# Fitting a helical minibinder to an acylphosphatase

The binder covers a patch of the acylphosphatase from a candidate division NC10 bacterium where a glycine-rich loop runs into a helix. The helix displays a tyrosine among charged side chains, and a nearby strand and loop add an isoleucine and an arginine. All structures and binding effects described here are predicted by computation, and none has been measured in a laboratory.

Target sequence: MGDPKSKPDDLVSLEVRVFGRVQGVGFRYFAHDAARRLRLVGYVANVPDGSVRAYAEGPREALMEFLRQMEHGPAGAHVREARSHWGPATGQYTYFGIERAGW

Starting binder, 75 residues: SKEALELLKLFLENLQDEDDIREARGHLEAKRKENPGTPLGEMAEKVLKLADKAGSVEEFKEFMKEYLKEQRRRQ

Folding the sequences together gives this model.
Amino acid sequence: MGDPKSKPDDLVSLEVRVFGRVQGVGFRYFAHDAARRLRLVGYVANVPDGSVRAYAEGPREALMEFLRQMEHGPAGAHVREARSHWGPATGQYTYFGIERAGW
Amino acid sequence: SKEALELLKLFLENLQDEDDIREARGHLEAKRKENPGTPLGEMAEKVLKLADKAGSVEEFKEFMKEYLKEQRRRQ
Repeated sequence: MGDPKSKPDDLVSLEVRVFGRVQGVGFRYFAHDAARRLRLVGYVANVPDGSVRAYAEGPREALMEFLRQMEHGPAGAHVREARSHWGPATGQYTYFGIERAGW
Repeated sequence: SKEALELLKLFLENLQDEDDIREARGHLEAKRKENPGTPLGEMAEKVLKLADKAGSVEEFKEFMKEYLKEQRRRQ
């Protein structure tokens, strides 16, 4: 397990918002499952406008894979559009949570 | 399996209304399809049947709690 890229200053954040038939199809559990496998922290929530918003912190490569998974979604979803924004990690999350409503 | 039990606990933490059941059902359907013949797929099938049988969110939660208790005994 020699990964020299695990330093704190190599951590970034990713915010993803997915639109389409994305609520009520297990998307938040799908995102949680993906984040746990990728060892990411953050949260996912349904947004009142019908979209799903995920925020994750971790290594850039893991977040790139997380983004790819959010763009596909679970089998019951149809992702019409995904918007993403990258930024610095805050370091304020210790796990990846499911929230009932965002924003 | 450990993954199955963790998923059940996550459902119990997040079920409050009928929309939550629909979302959990969607996730379970995916797990069943992806994991045929495994403990996780078997759990998904069983819990989907419990969701079909339940007449309310609270009854579904009670069914899942009993299922979880039974699975811990077998662990």

Each design is made from, and compared with, the current lead, which at first is the starting binder.

## The target's helix and the loop before it

The first design changes the binder's Leu10 to Ile and Glu23 to Ser. Leu10 rests against the target's Tyr29, His32 and Ile98. Glu23 lies along target Gly26, Arg28 and Tyr29, hydrogen-bonds to the backbone of Phe27 and Arg28, and forms a salt bridge with Arg28. The pair is predicted to be severely damaging. No reliable complex emerges. Serine is probably too short to replace the glutamate and lacks its charge, though isoleucine's different branching may also matter.

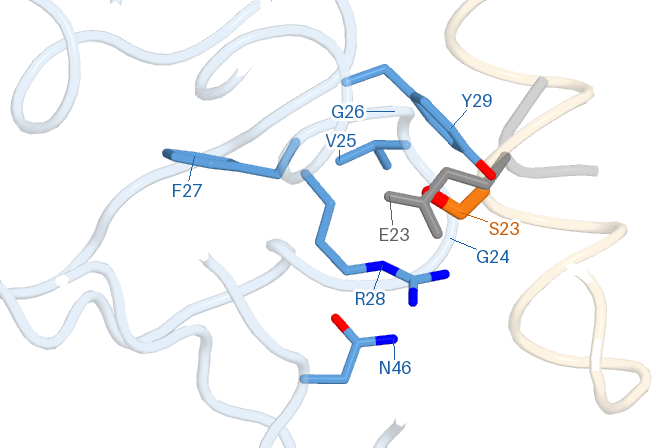
Glu23 to Ser beside target residues Gly24 through Tyr29, with the old side chain in gray, the new one in orange and the target's residues in blue. In every panel, a dashed line is a polar contact in that particular model; the discussion ignores those that don't recur across predictions.

The next design combines Leu10 to Glu with His27 to Ile, replacing two binder residues that touch the target's Tyr29. It is expected to hurt badly, and the binder's placement becomes uncertain. A charge in the leucine's largely nonpolar site is a plausible cause, but its effect cannot be separated from the loss of the histidine.

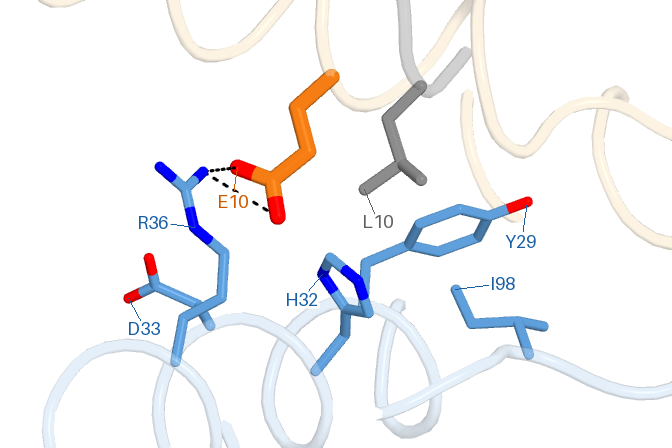
Leu10 to Glu, with target Tyr29, His32, Asp33, Arg36 and Ile98.

Glu23 to Trp, made alone, replaces the acid that engages the target's backbone and Arg28. The prediction is strongly damaging, with no dependable binding geometry. A bulky, neutral ring presumably cannot stand in for a carboxylate at the start of a helix, where exposed backbone NH groups favor hydrogen-bond acceptors.

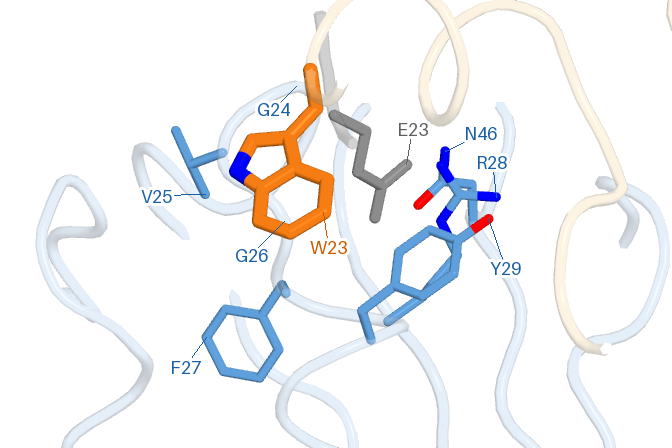
Glu23 to Trp, with target Gly24 through Tyr29 and Asn46.

Leu10 to Gln comes with Gln16 to Glu. The leucine meets target Tyr29, His32 and Ile98, while Gln16 leans on target Arg100 and hydrogen-bonds to it. This design is expected to hurt greatly, and its contacts cannot be assigned with confidence. Added polarity at position 10 may be costly, although either substitution could be responsible.

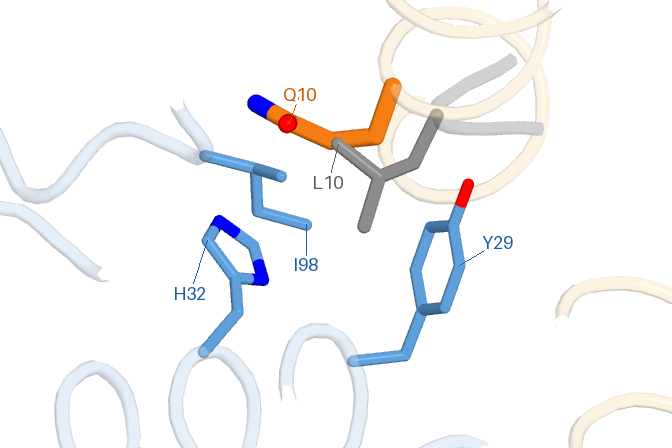
Leu10 to Gln among target Tyr29, His32 and Ile98.

## The rim of the interface and the body behind it

Phe63 to Lys alters a residue in the binder's fourth helix that has no lasting contact with the target. It is predicted to be tolerated, leaving binding about the same. The lysine also stays clear of the target, which likely explains the indifference. The substitution is not kept.

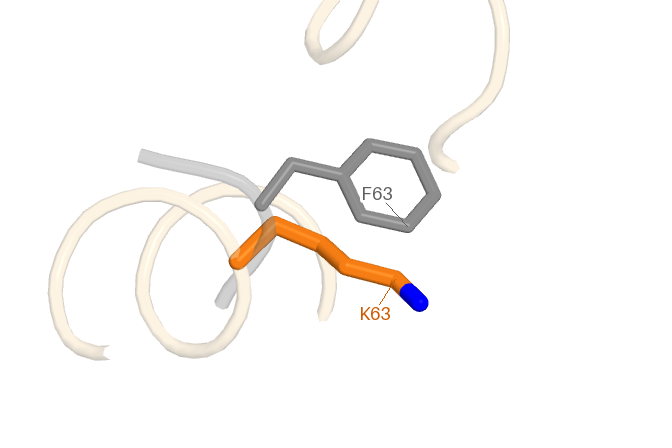
Phe63 to Lys, with no target residue near enough to draw.

Glu3 to Met and Ala24 to Glu change binder residues that only graze the target's Arg36 and Tyr29, respectively. Together they are predicted to be highly damaging. The binder finds no convincing position, perhaps because the small alanine leaves room that the target's tyrosine needs.

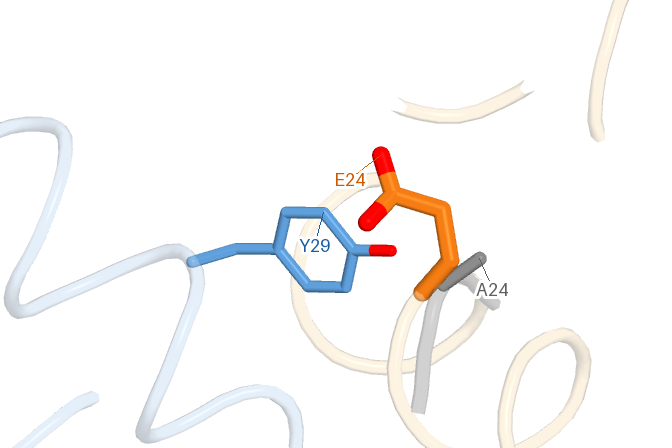
Ala24 to Glu near target Tyr29, with the variant overlaid on the current lead's pose.

The following design makes Leu12 to Val in the binder's first helix and Ala54 to Gly in a loop. Neither original residue touches the target consistently. The pair is expected to hurt severely, and no trustworthy complex results. Contacts do not explain this, though an effect on the binder's own fold is possible.

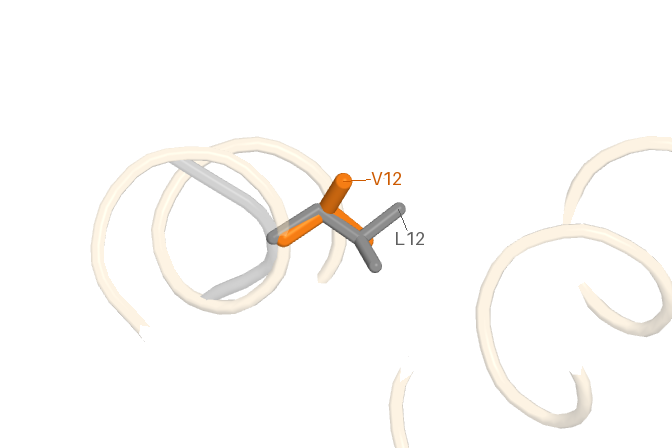
Leu12 to Val, with no target residue within drawing range.

Glu3 to Asp and Ala24 to Lys revisit the glancing contacts with target Arg36 and Tyr29. The predicted effect is very damaging, and the docking is unresolved. Long side chains of either charge at position 24 now accompany large losses, which fits crowding, but position 3 changes in both designs too.

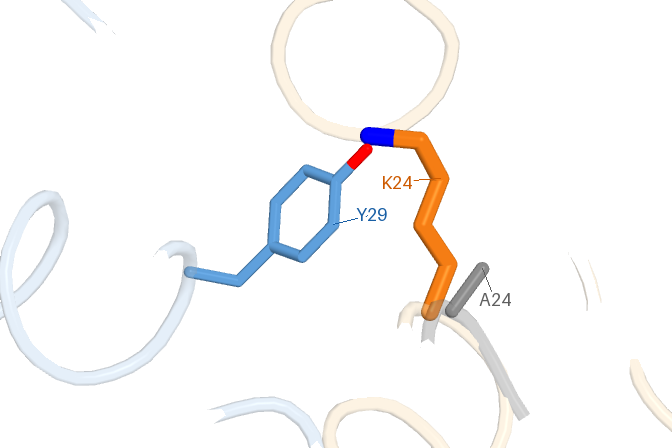
Ala24 to Lys near target Tyr29, with the variant superimposed on the current lead's pose.

## Around the target's Arg28 and Arg100

Glu23 to Arg is paired with Ala24 to Leu, replacing the binder's salt bridge partner for target Arg28 and its light contact with target Tyr29. This is expected to hurt greatly. No clear bound arrangement appears. The new arginine would probably repel Arg28, and the leucine may add crowding.

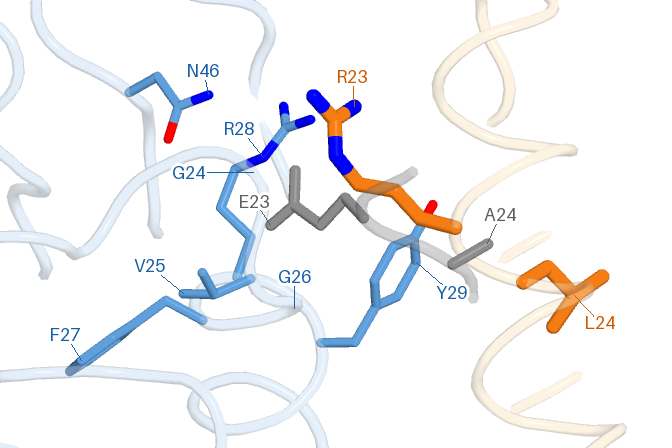
Glu23 to Arg and Ala24 to Leu, with target Gly24 through Tyr29.

Next come Gln16 to Tyr and Glu23 to Asp. The glutamine hydrogen-bonds to target Arg100, and the glutamate to the backbone of target Phe27 and Arg28. The combination is predicted to be advantageous and becomes the current lead. Tyr16 lies against Arg100 without the hydrogen bond. Asp23 keeps the Arg28 salt bridge but now bonds to the backbone of target Val25 and Gly26. The shorter acid may suit this loop, and an aromatic ring offers arginine a broad face, but neither substitution can be credited alone.

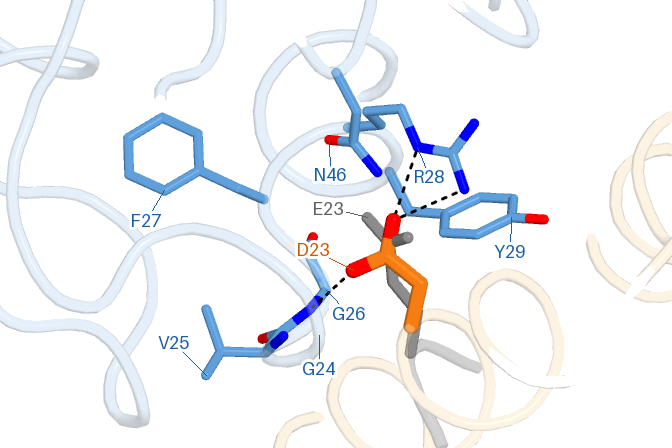
Glu23 to Asp, with target Gly24 through Tyr29 and Asn46.

On this lead, Asn14 to Arg and Tyr16 to Glu replace residues that touch target Ile98 and Arg100, respectively. The design is predicted to be strongly damaging. Arg14 hydrogen-bonds to the Ile98 backbone, but Glu16 hardly reaches Arg100, and the binder's Leu10 loses contact with Ile98. The lost packing seems to outweigh the new bond. Placing an acid near an arginine does not ensure a salt bridge.

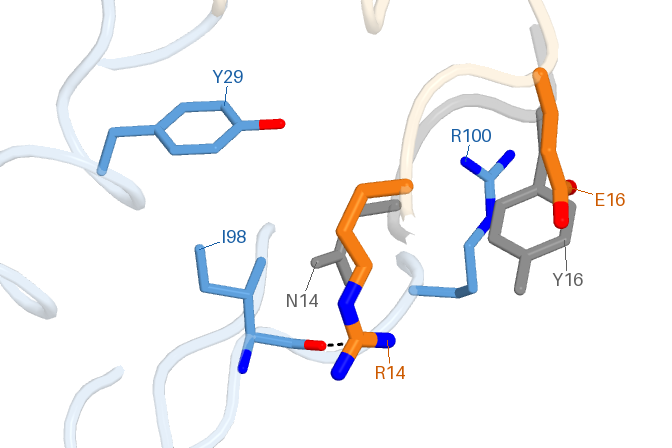
Asn14 to Arg and Tyr16 to Glu, with target Tyr29, Ile98 and Arg100.

Asp17 to Glu and Asp23 to Gly alter the binder's partners for target Arg100 and Arg28, the latter also holding the target's loop backbone. They are expected to hurt badly, leaving the binding mode undefined. Glycine has no side chain to make the aspartate's bonds, a likely cause, although the longer acid at position 17 may contribute.

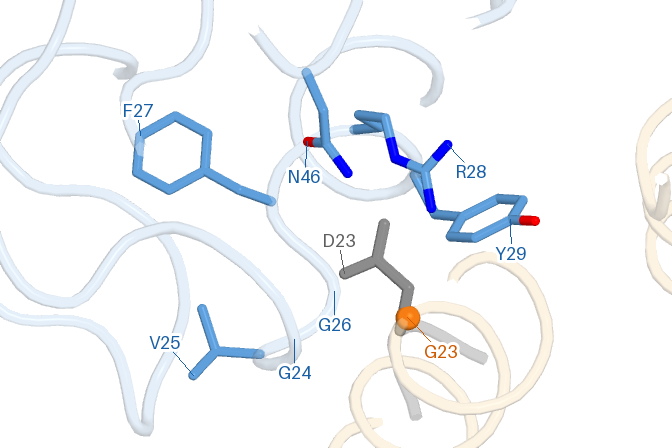
Asp23 to Gly, facing target Gly24 through Tyr29.

Asp20 to Glu lengthens a binder acid that bridges to both Arg28 and Arg100 of the target. This single substitution is predicted to be damaging. Glu20 retains only the Arg28 bridge. Since the charge is unchanged, aspartate's length appears to be what positions it between the arginines.

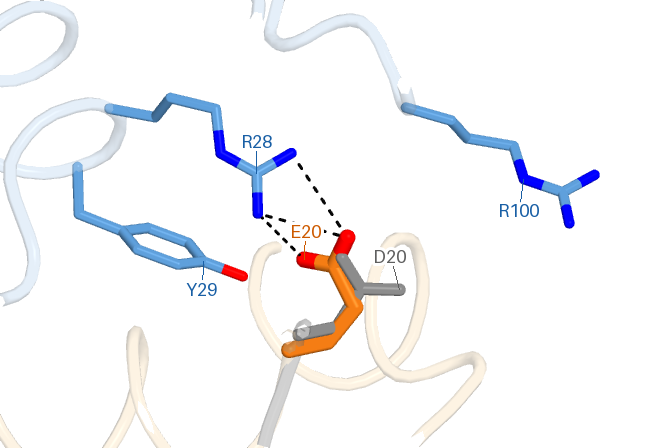
Asp20 to Glu, with target Arg28, Tyr29 and Arg100.

## Packing against the target's Tyr29 and Val25

Phe11 to Leu changes a binder contact with target Tyr29, while Asp23 to Glu restores the original acid in place of the one bonded to target Val25 and Gly26. The design is expected to hurt. Leu11 still meets Tyr29, and Glu23 keeps the salt bridge but shifts its backbone bonding to target Arg28. This fits a preference for aspartate, without clearing the leucine.

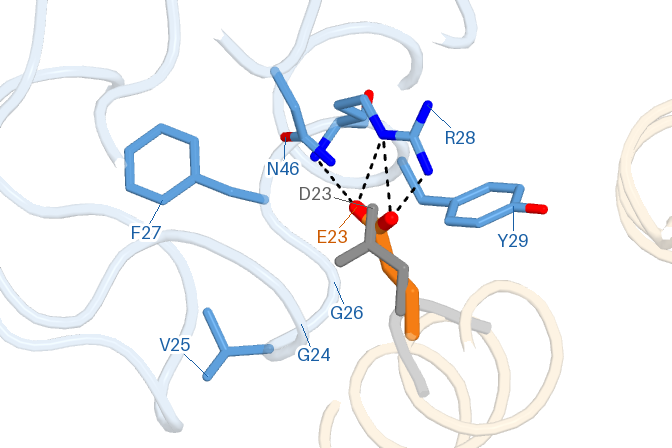
Asp23 to Glu, beside target Gly24 through Tyr29.

Phe11 to Met, alone, replaces the same ring against target Tyr29. It is expected to help, and is carried into the current lead. Met11 keeps the tyrosine contact, binder Glu6 regains the salt bridge to target Arg36 seen at the start, and binder Asp23 now touches target Gly24. The flexible methionine may let the surrounding surfaces settle together.

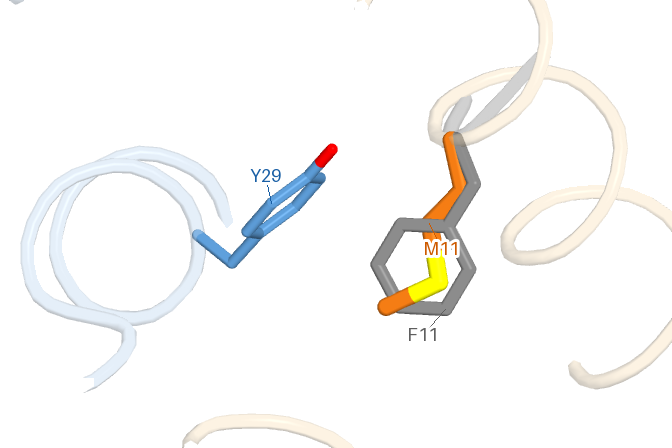
Phe11 to Met against target Tyr29.

Another design changes the binder's Gly26 to Ala and Phe60 to Leu. That glycine just brushes the target's Val25 and Gly26, and Phe60 has no persistent target contact. The pair is predicted to be advantageous, and both join the current lead. Ala26 nestles against target Val25, while Leu60 remains out of contact. The added methyl group may fill a gap and steady the binder's helix, though an internal effect of Leu60 cannot be excluded.

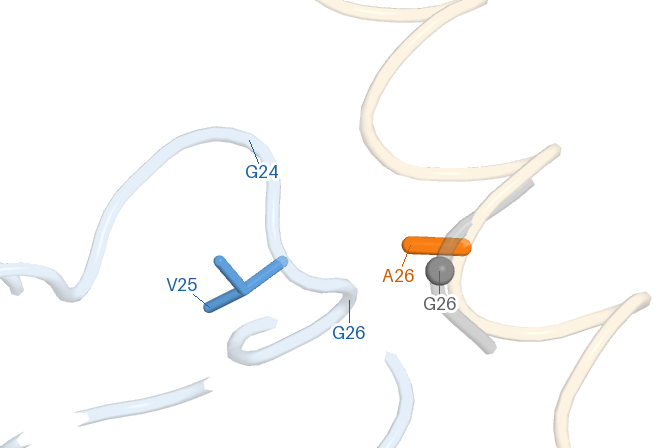
The binder's Gly26 to Ala, with target Gly24, Val25 and Gly26.

Met11 to Ala and Arg22 to Asn shorten binder residues that sit against target Tyr29 and Gly24, respectively. The result is predicted to be damaging, so the current lead stands. Both contacts become faint. Binder Leu7 and Asp23 pick up contact with Tyr29, but binder Asp20 loses its bridge to target Arg100. The smaller side chains probably allow a shift that disturbs this pairing.

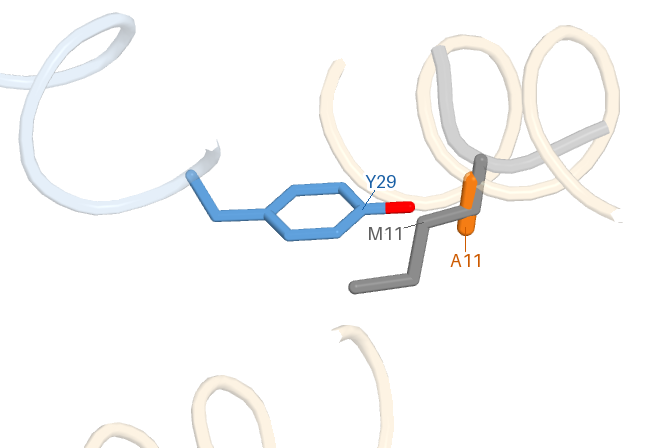
Met11 to Ala next to target Tyr29.

## The interface as a whole

The best design carries Phe11 to Met, Gln16 to Tyr, Glu23 to Asp, Gly26 to Ala and Phe60 to Leu. It is predicted to bind far better than the starting binder, and its interface is modelled with confidence.

Final sequence: SKEALELLKLMLENLYDEDDIRDARAHLEAKRKENPGTPLGEMAEKVLKLADKAGSVEELKEFMKEYLKEQRRRQ

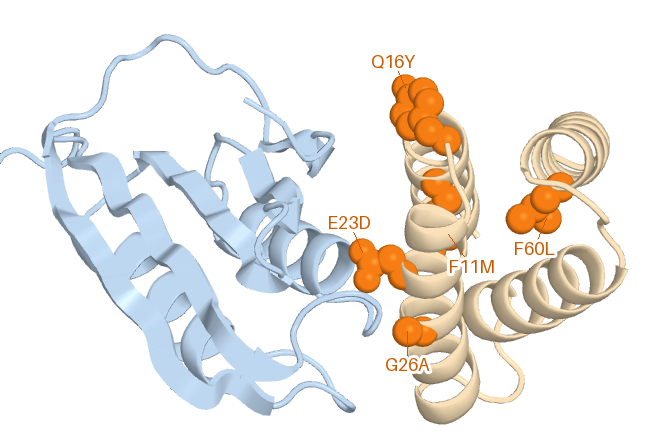
The final complex, with the target in pale blue, the binder in pale orange and the side chains that differ from the start as orange spheres.

The predictions favor short, precisely placed acids on the binder: Asp23 for the target's loop backbone and Arg28, Asp20 between target Arg28 and Arg100, and Asp17 beside Arg100. Binder Glu6 and Lys31 add salt bridges to target Arg36 and Asp33, though neither is varied here.

They also favor close packing around the target's Tyr29 and Ile98, supplied by nonpolar Leu10 and Met11 together with Asn14 and His27. Binder Tyr16 against target Arg100 and binder Ala26 against target Val25 each belong to a favorable pair of substitutions.

The clearest things to avoid are losing the acid at binder position 23 and lengthening the one at 20. Paired substitutions also argue, less directly, against polar residues at 10, glutamate at 16, large side chains at 24, and trimming 11 and 22 together.